# Designing a minibinder against a Clostridium phage portal protein

Our target is a phage portal protein from Clostridium, or possibly one domain of it. The site centres on a helix bearing two tryptophans, with a cluster of aspartates at one end and basic loop residues at the other.

Here is the target: MEFWFKDERTDGNELNKNQIFQLPVNPPTFEVQVGANNETFETEGLGEINIIGEKKLATITFSSFFPAQNYNFCVCTPRDDPYDYVWILDTFMHWRKPIRFIVTGTNINSLYSIENFTYKENAMSRDIEFTLSLKEYKKLS

We start from this helical, 78-residue minibinder: MTKKEKRREKRREVRAILKKLWDVAYNKVMAAYEAKKAKAGGGSESELELELELERELDKAEAAVMKIYEKLMEKADQ

Predicted complex (target, then binder):
Amino acid sequence: MEFWFKDERTDGNELNKNQIFQLPVNPPTFEVQVGANNETFETEGLGEINIIGEKKLATITFSSFFPAQNYNFCVCTPRDDPYDYVWILDTFMHWRKPIRFIVTGTNINSLYSIENFTYKENAMSRDIEFTLSLKEYKKLS
Amino acid sequence: MTKKEKRREKRREVRAILKKLWDVAYNKVMAAYEAKKAKAGGGSESELELELELERELDKAEAAVMKIYEKLMEKADQ
């Protein structure tokens, strides 16, 4: 199972290779949240009824860390500076663009907006612990 | 300071430059978009066309900025 983040341009230009990475440490779990815009009405004679609405955009949330060293459990060779990962994710938010997020072995391969990104440095290991929340993104074009 | 640490510092400096270049490019594209939006009448179809144009112009600006970034990062890795 591999977790990939890819920069994709909307006009078909070459992918920015500095903005593509695989997570070196996989999150132990990730949560997918899906809902619907249902509406409940009180009626005369039938009581409360529920009208099924449209499906909401999915949200994916998970936590891991960007390693400051190449641990034997890393699934790929980490970048030399763990702040490289932080910079890449921050750049997507700064540039206001979606990211292609892929989880191999699942149906997850789509565009997502970064809804929340938090990180902190572990002072002992120098690893960067993070939590990331993604929401489905539909291109207009 | 080791050679590895010097390279990390240069890369971080290049990233700071990139953010400034993007802010300039973004503000220029947004100023042009806002001017066109102010001239356009209402309507969902006209507004969609303006949003698609904005997306294309932001992609062009990104490509230009990323070209500079890649060049600067190559120098930082030497």

Every structure and every effect on binding here is a computed judgement, with nothing measured. Each variant changes the best binder so far, the incumbent, and is compared with it.

## The aspartate cluster and the rim

We begin with glutamate in place of Arg15 and alanine in place of Lys19, and predicted affinity decreases. The original residues form salt bridges with target Asp84 and Asp90, respectively, and the variant cannot be placed reliably. Losing positive charge is a plausible cause, though we cannot separate the changes.

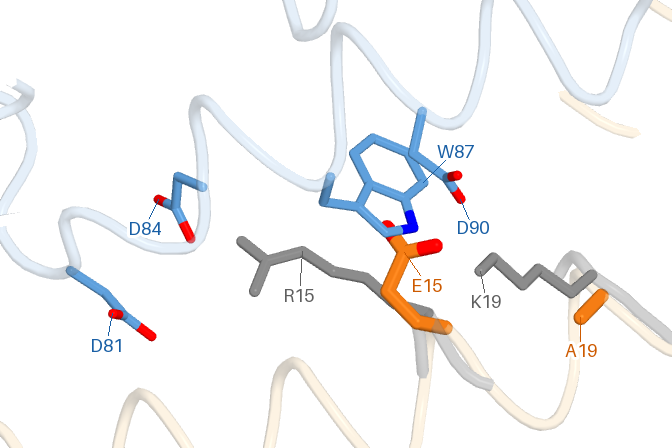
Glutamate in place of Arg15 and alanine in place of Lys19, overlaid on the earlier pose, with old side chains gray, new ones orange, and target Asp81, Asp84, Trp87 and Asp90 blue. Only one of the repeated predictions is pictured each time, with dashes for its possible hydrogen bonds; the text goes by what most predictions agree on, which may be fewer bonds.

Next, arginine in place of Lys4 with threonine in place of Tyr69 is predicted to strengthen binding. Arginine keeps the salt bridge to target Asp80 and adds a hydrogen bond to the backbone of target Ala68. Threonine still meets target Trp87 but gives up Asn18. Either could be responsible, and both carry forward.

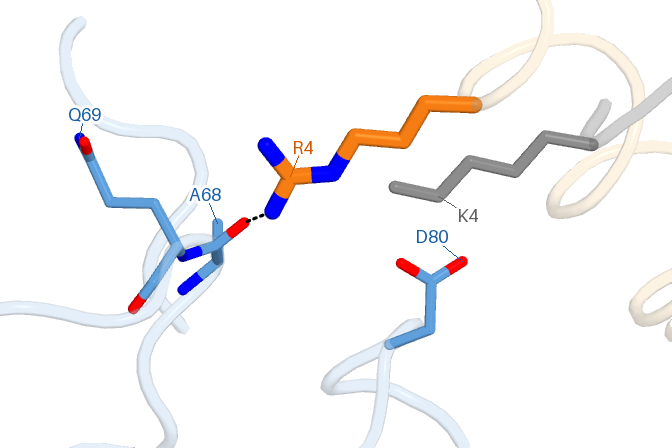
Arginine in place of Lys4, beside target Ala68, Gln69 and Asp80.

Serine in place of Arg12 with tyrosine in place of Glu70 gives a much poorer predicted binder. The old residues only graze the target, at Asp81 and at Leu15 through Asn18, so their contacts hardly explain why no dependable complex emerges.

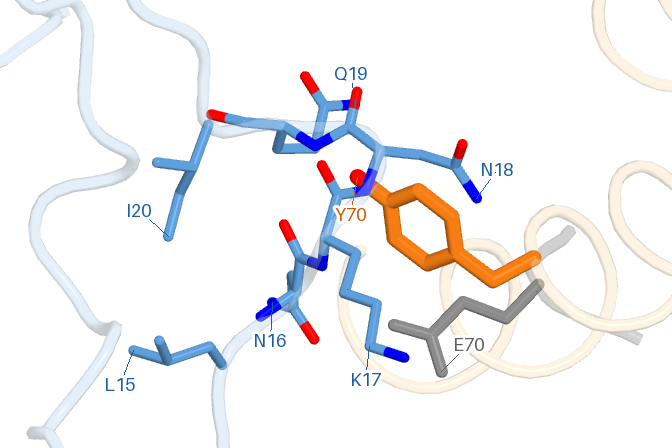
Tyrosine in place of Glu70, overlaid on the earlier pose near target Leu15 through Ile20.

With methionine in place of Arg15, the design is predicted to bind more weakly. Arginine bridges target Asp81 and Asp84 while lying against Tyr83 and Trp87. Methionine touches target Trp87 and Thr91 but cannot pair with the acids. The binder also moves, gaining some contacts while its Arg4 and Arg7 lose their bridges to target Asp80.

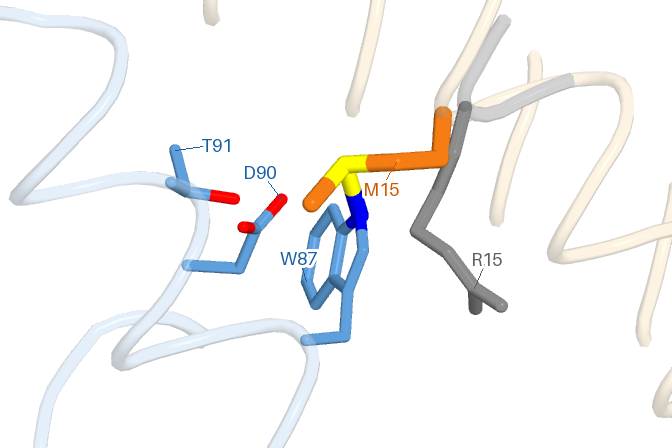
Methionine in place of Arg15 near target Trp87, Asp90 and Thr91, with the old binder overlaid on the new pose.

Now take glutamine in place of Glu55: predicted affinity increases greatly. Glutamate only skims target Lys139 and Ser141, whereas glutamine hydrogen-bonds to target Tyr137. A neutral amide, able to donate as well as accept, may suit this loop better. Binder Met66 also gains contact with target Leu15, and we keep Gln55.

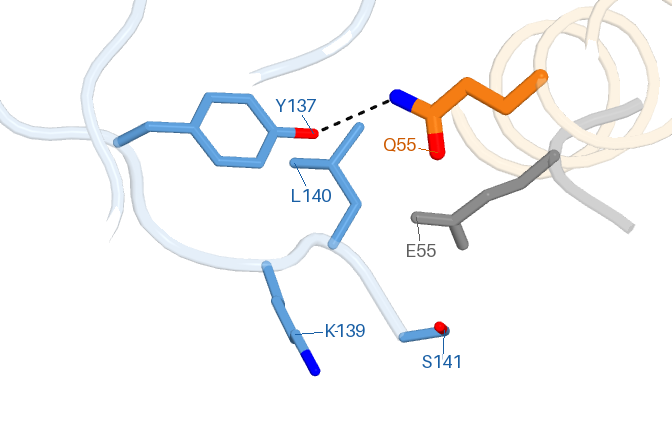
Glutamine in place of Glu55, beside target Tyr137, Lys139, Leu140 and Ser141.

On this new incumbent, methionine in place of Arg15 is predicted to weaken binding sharply. This time no convincing arrangement appears, and the missing charge beside target Asp81 and Asp84 is again the likely reason.

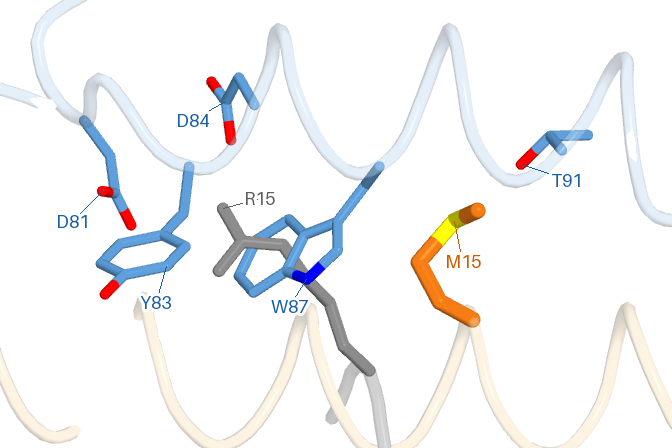
Methionine in place of Arg15, beside target Asp81, Tyr83, Asp84 and Trp87.

Lysine in place of Arg4 leaves predicted affinity about the same. Lysine touches target Asp80 without arginine's salt bridge or its bond to the target's Ala68 backbone. This hints that Thr69 mattered more in the earlier pair, although the background now differs. Arg4 stays.

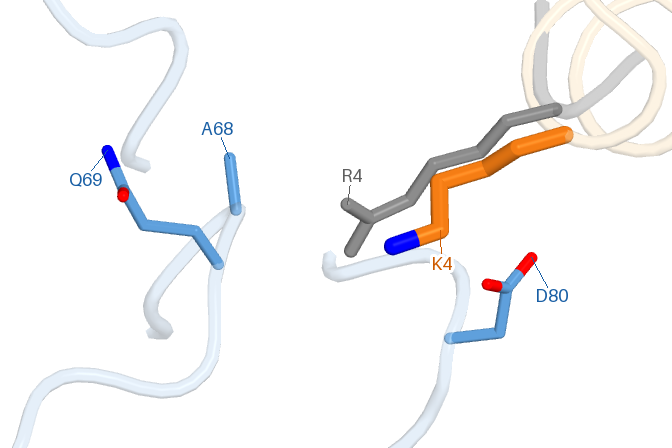
Lysine in place of Arg4, beside target Ala68, Gln69 and Asp80.

## Charges beside the tryptophans

A variant with tyrosine in place of Arg15 and leucine in place of Met66 is expected to be a far weaker binder. Tyrosine retains only target Trp87 among arginine's partners, while position 66 trades target Leu15 for Asn16. The lost salt bridges are suspects, but leucine may contribute.

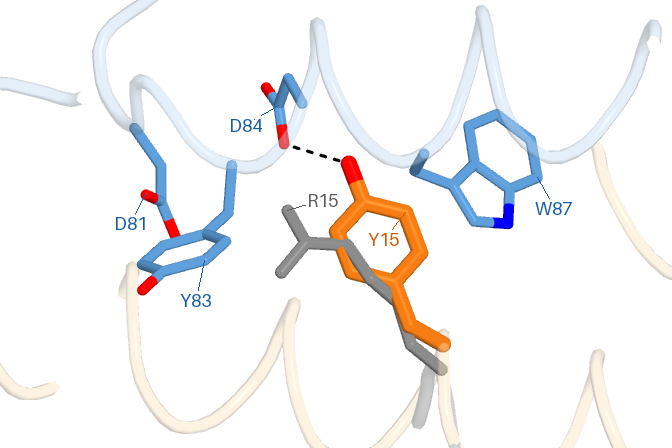
Tyrosine in place of Arg15, beside target Asp81, Tyr83, Asp84 and Trp87.

With lysine in place of Glu62, predicted affinity decreases steeply. Although near the target's acidic Asp7, glutamate bridges target Arg9 and Lys97 and rests against Trp95. Lysine would face those positive charges with its own, which may explain why the variant's placement is uncertain.

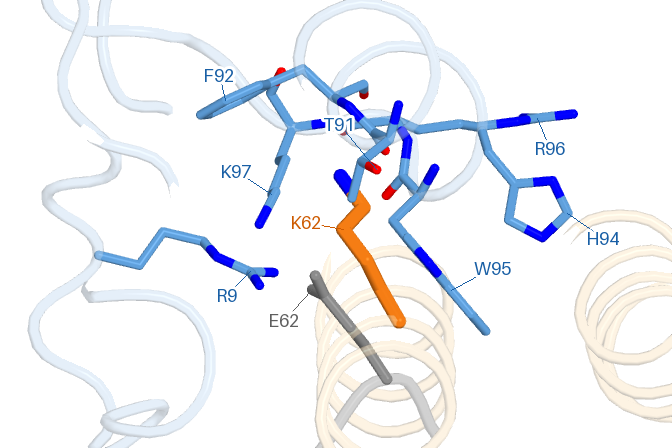
Lysine in place of Glu62, overlaid on the earlier pose near target Arg9, Trp95 and Lys97.

Glutamine in place of Arg15 with phenylalanine in place of Asp23 is predicted to weaken binding greatly. Binder Asp23 only brushes target His94, and glutamine, though polar, cannot replace arginine's salt bridges. No reliable complex is available to help divide the blame.

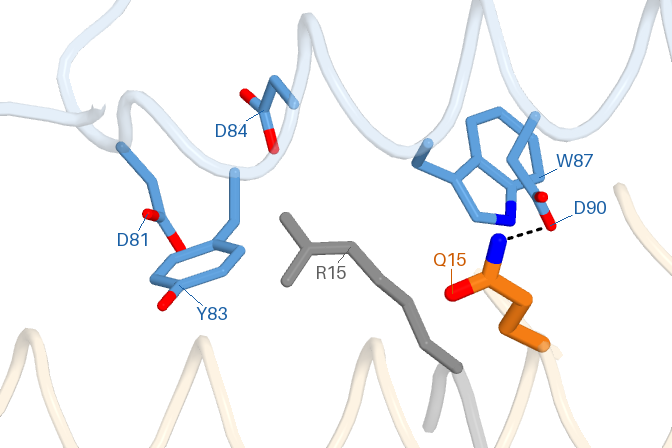
Glutamine in place of Arg15, beside target Asp81, Tyr83, Asp84 and Trp87.

Threonine in place of Arg15, on its own, makes a far poorer predicted binder, with no well-defined placement. Short and neutral, threonine probably can neither reach the target's acids nor cover its Tyr83 and Trp87.

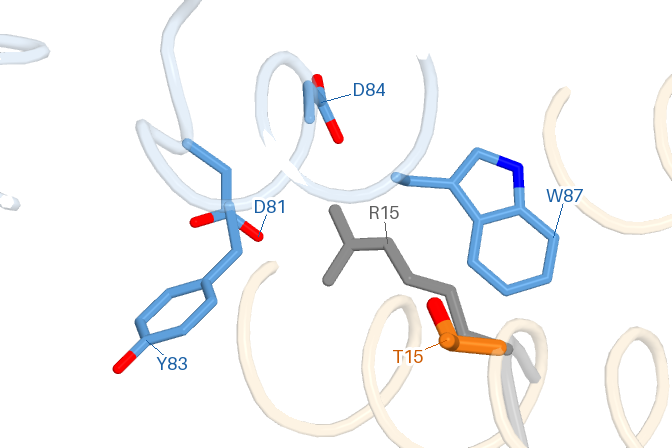
Threonine in place of Arg15, overlaid on the earlier pose near target Asp81, Tyr83, Asp84 and Trp87.

With alanine in place of Arg15 and valine in place of Glu70, the design is predicted to bind much more weakly. Its position on the target is unresolved. Binder Glu70 has only glancing contact with target Leu15 and Asn18, so losing arginine's charge and reach seems the likelier cause, though valine is untested alone.

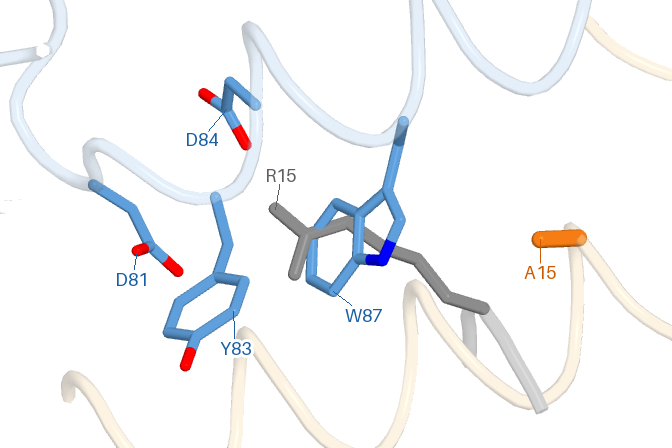
Alanine in place of Arg15, beside target Asp81, Tyr83, Asp84 and Trp87.

## Nonpolar side chains around the central helix

Alanine in place of Leu54 is predicted to weaken binding substantially. Leucine scarcely reaches target Arg96, and alanine has no consistent partner. Yet the binder repositions, gaining contacts with target His94 and Trp95 while its Arg15 loses target Asp81 and Tyr83. Perhaps leucine supports the arrangement of the binder's own helices.

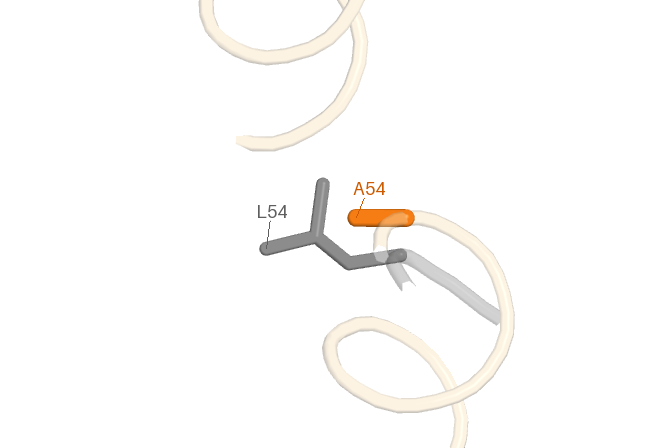
Alanine in place of Leu54, with the old binder overlaid on the new pose.

With methionine in place of Trp22, the design is expected to be a stronger binder. Both residues nestle against target Trp87, Thr91, His94 and Trp95, with a backbone hydrogen bond to His94. Elsewhere, binder Met66 gains target Gln19, and binder Lys19 loses its bridge to target Asp90. These contacts offer no clear explanation, though a flexible chain may fit more easily among the rings. Met22 joins the incumbent.

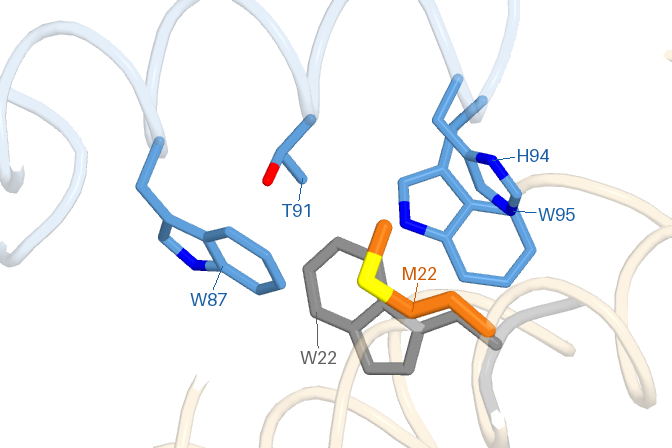
Methionine in place of Trp22, beside target Trp87, Thr91, His94 and Trp95.

## The flanking loops and the helix's acidic end

Isoleucine in place of Arg8 makes little difference to predicted affinity. Hydrogen bonds to the target backbone at Ala68 and Asp80 give way to packing against Asp80 and Asp81. New contacts, including a bridge from binder Arg12 to target Asp81, may compensate. We retain Arg8.

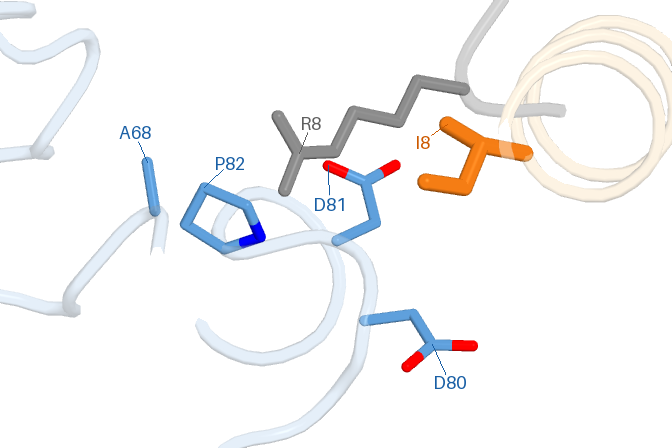
Isoleucine in place of Arg8, beside target Ala68, Asp80, Asp81 and Pro82.

With leucine in place of Ala63, predicted binding is essentially unchanged. Alanine has no regular target partner, and leucine reaches target Asn13, a polar loop residue that probably offers little hydrophobic burial. The incumbent stands.

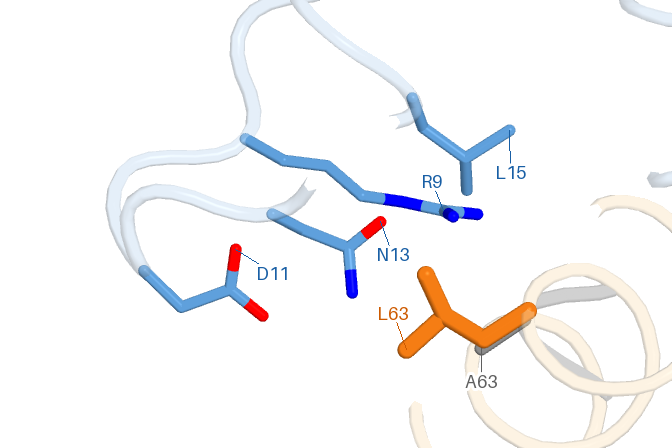
Leucine in place of Ala63, beside target Arg9, Asp11, Asn13 and Leu15.

Proline in place of Arg11 yields a much poorer predicted binder. The salt bridge to target Asp84 disappears, and other contacts rearrange, with binder Arg15 losing target Tyr83. Proline also lacks the backbone hydrogen that a helix uses for bonding, so both distortion and lost charge may contribute.

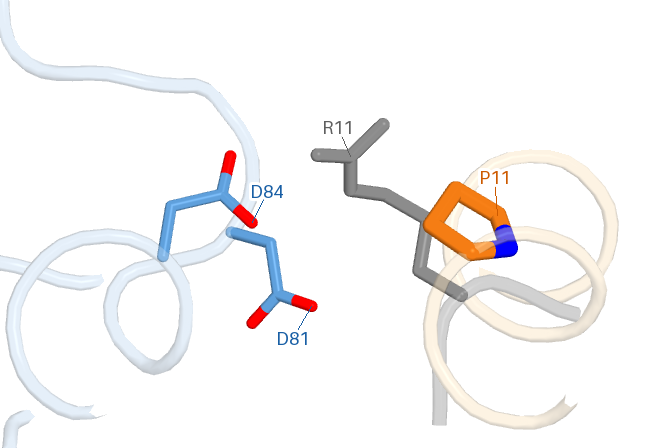
Proline in place of Arg11, beside target Asp81 and Asp84.

## The whole interface

The best design carries arginine in place of Lys4, methionine in place of Trp22, glutamine in place of Glu55 and threonine in place of Tyr69. It is predicted to bind far more tightly than the start, through a confidently modelled interface.

Its sequence is: MTKREKRREKRREVRAILKKLMDVAYNKVMAAYEAKKAKAGGGSESELELELELQRELDKAEAAVMKITEKLMEKADQ

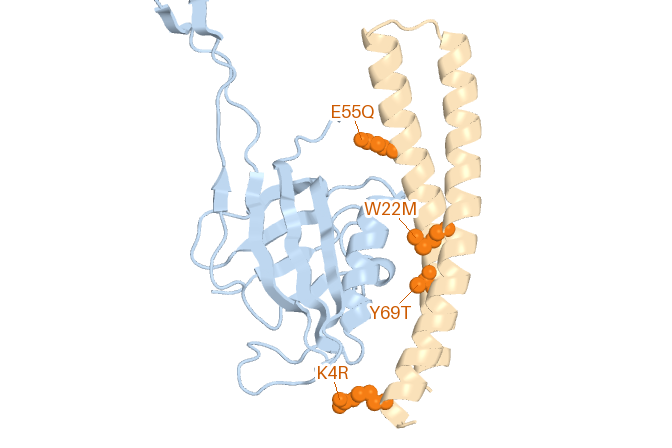
The final complex, with the target pale blue, the binder pale orange, and side chains that differ from the start as orange spheres.

So what does this target want? The predictions favor a positive first helix facing the aspartates. Above all, they favor arginine at binder position 15, which pairs with target Asp81 and Asp84 while lying against Tyr83 and Trp87. Binder Arg11 adds a bridge to target Asp84, whereas position 4 tolerates lysine and position 8 isoleucine.

Farther along, they favor flexible, nonpolar methionine at binder position 22 among the target's rings, neutral glutamine at 55 beside target Tyr137, and acidic glutamate at 62 between target Arg9 and Lys97. They argue against replacing binder Arg15, reversing the charge at 62, putting proline at 11, or trimming Leu54 to alanine, however little that leucine touches the target.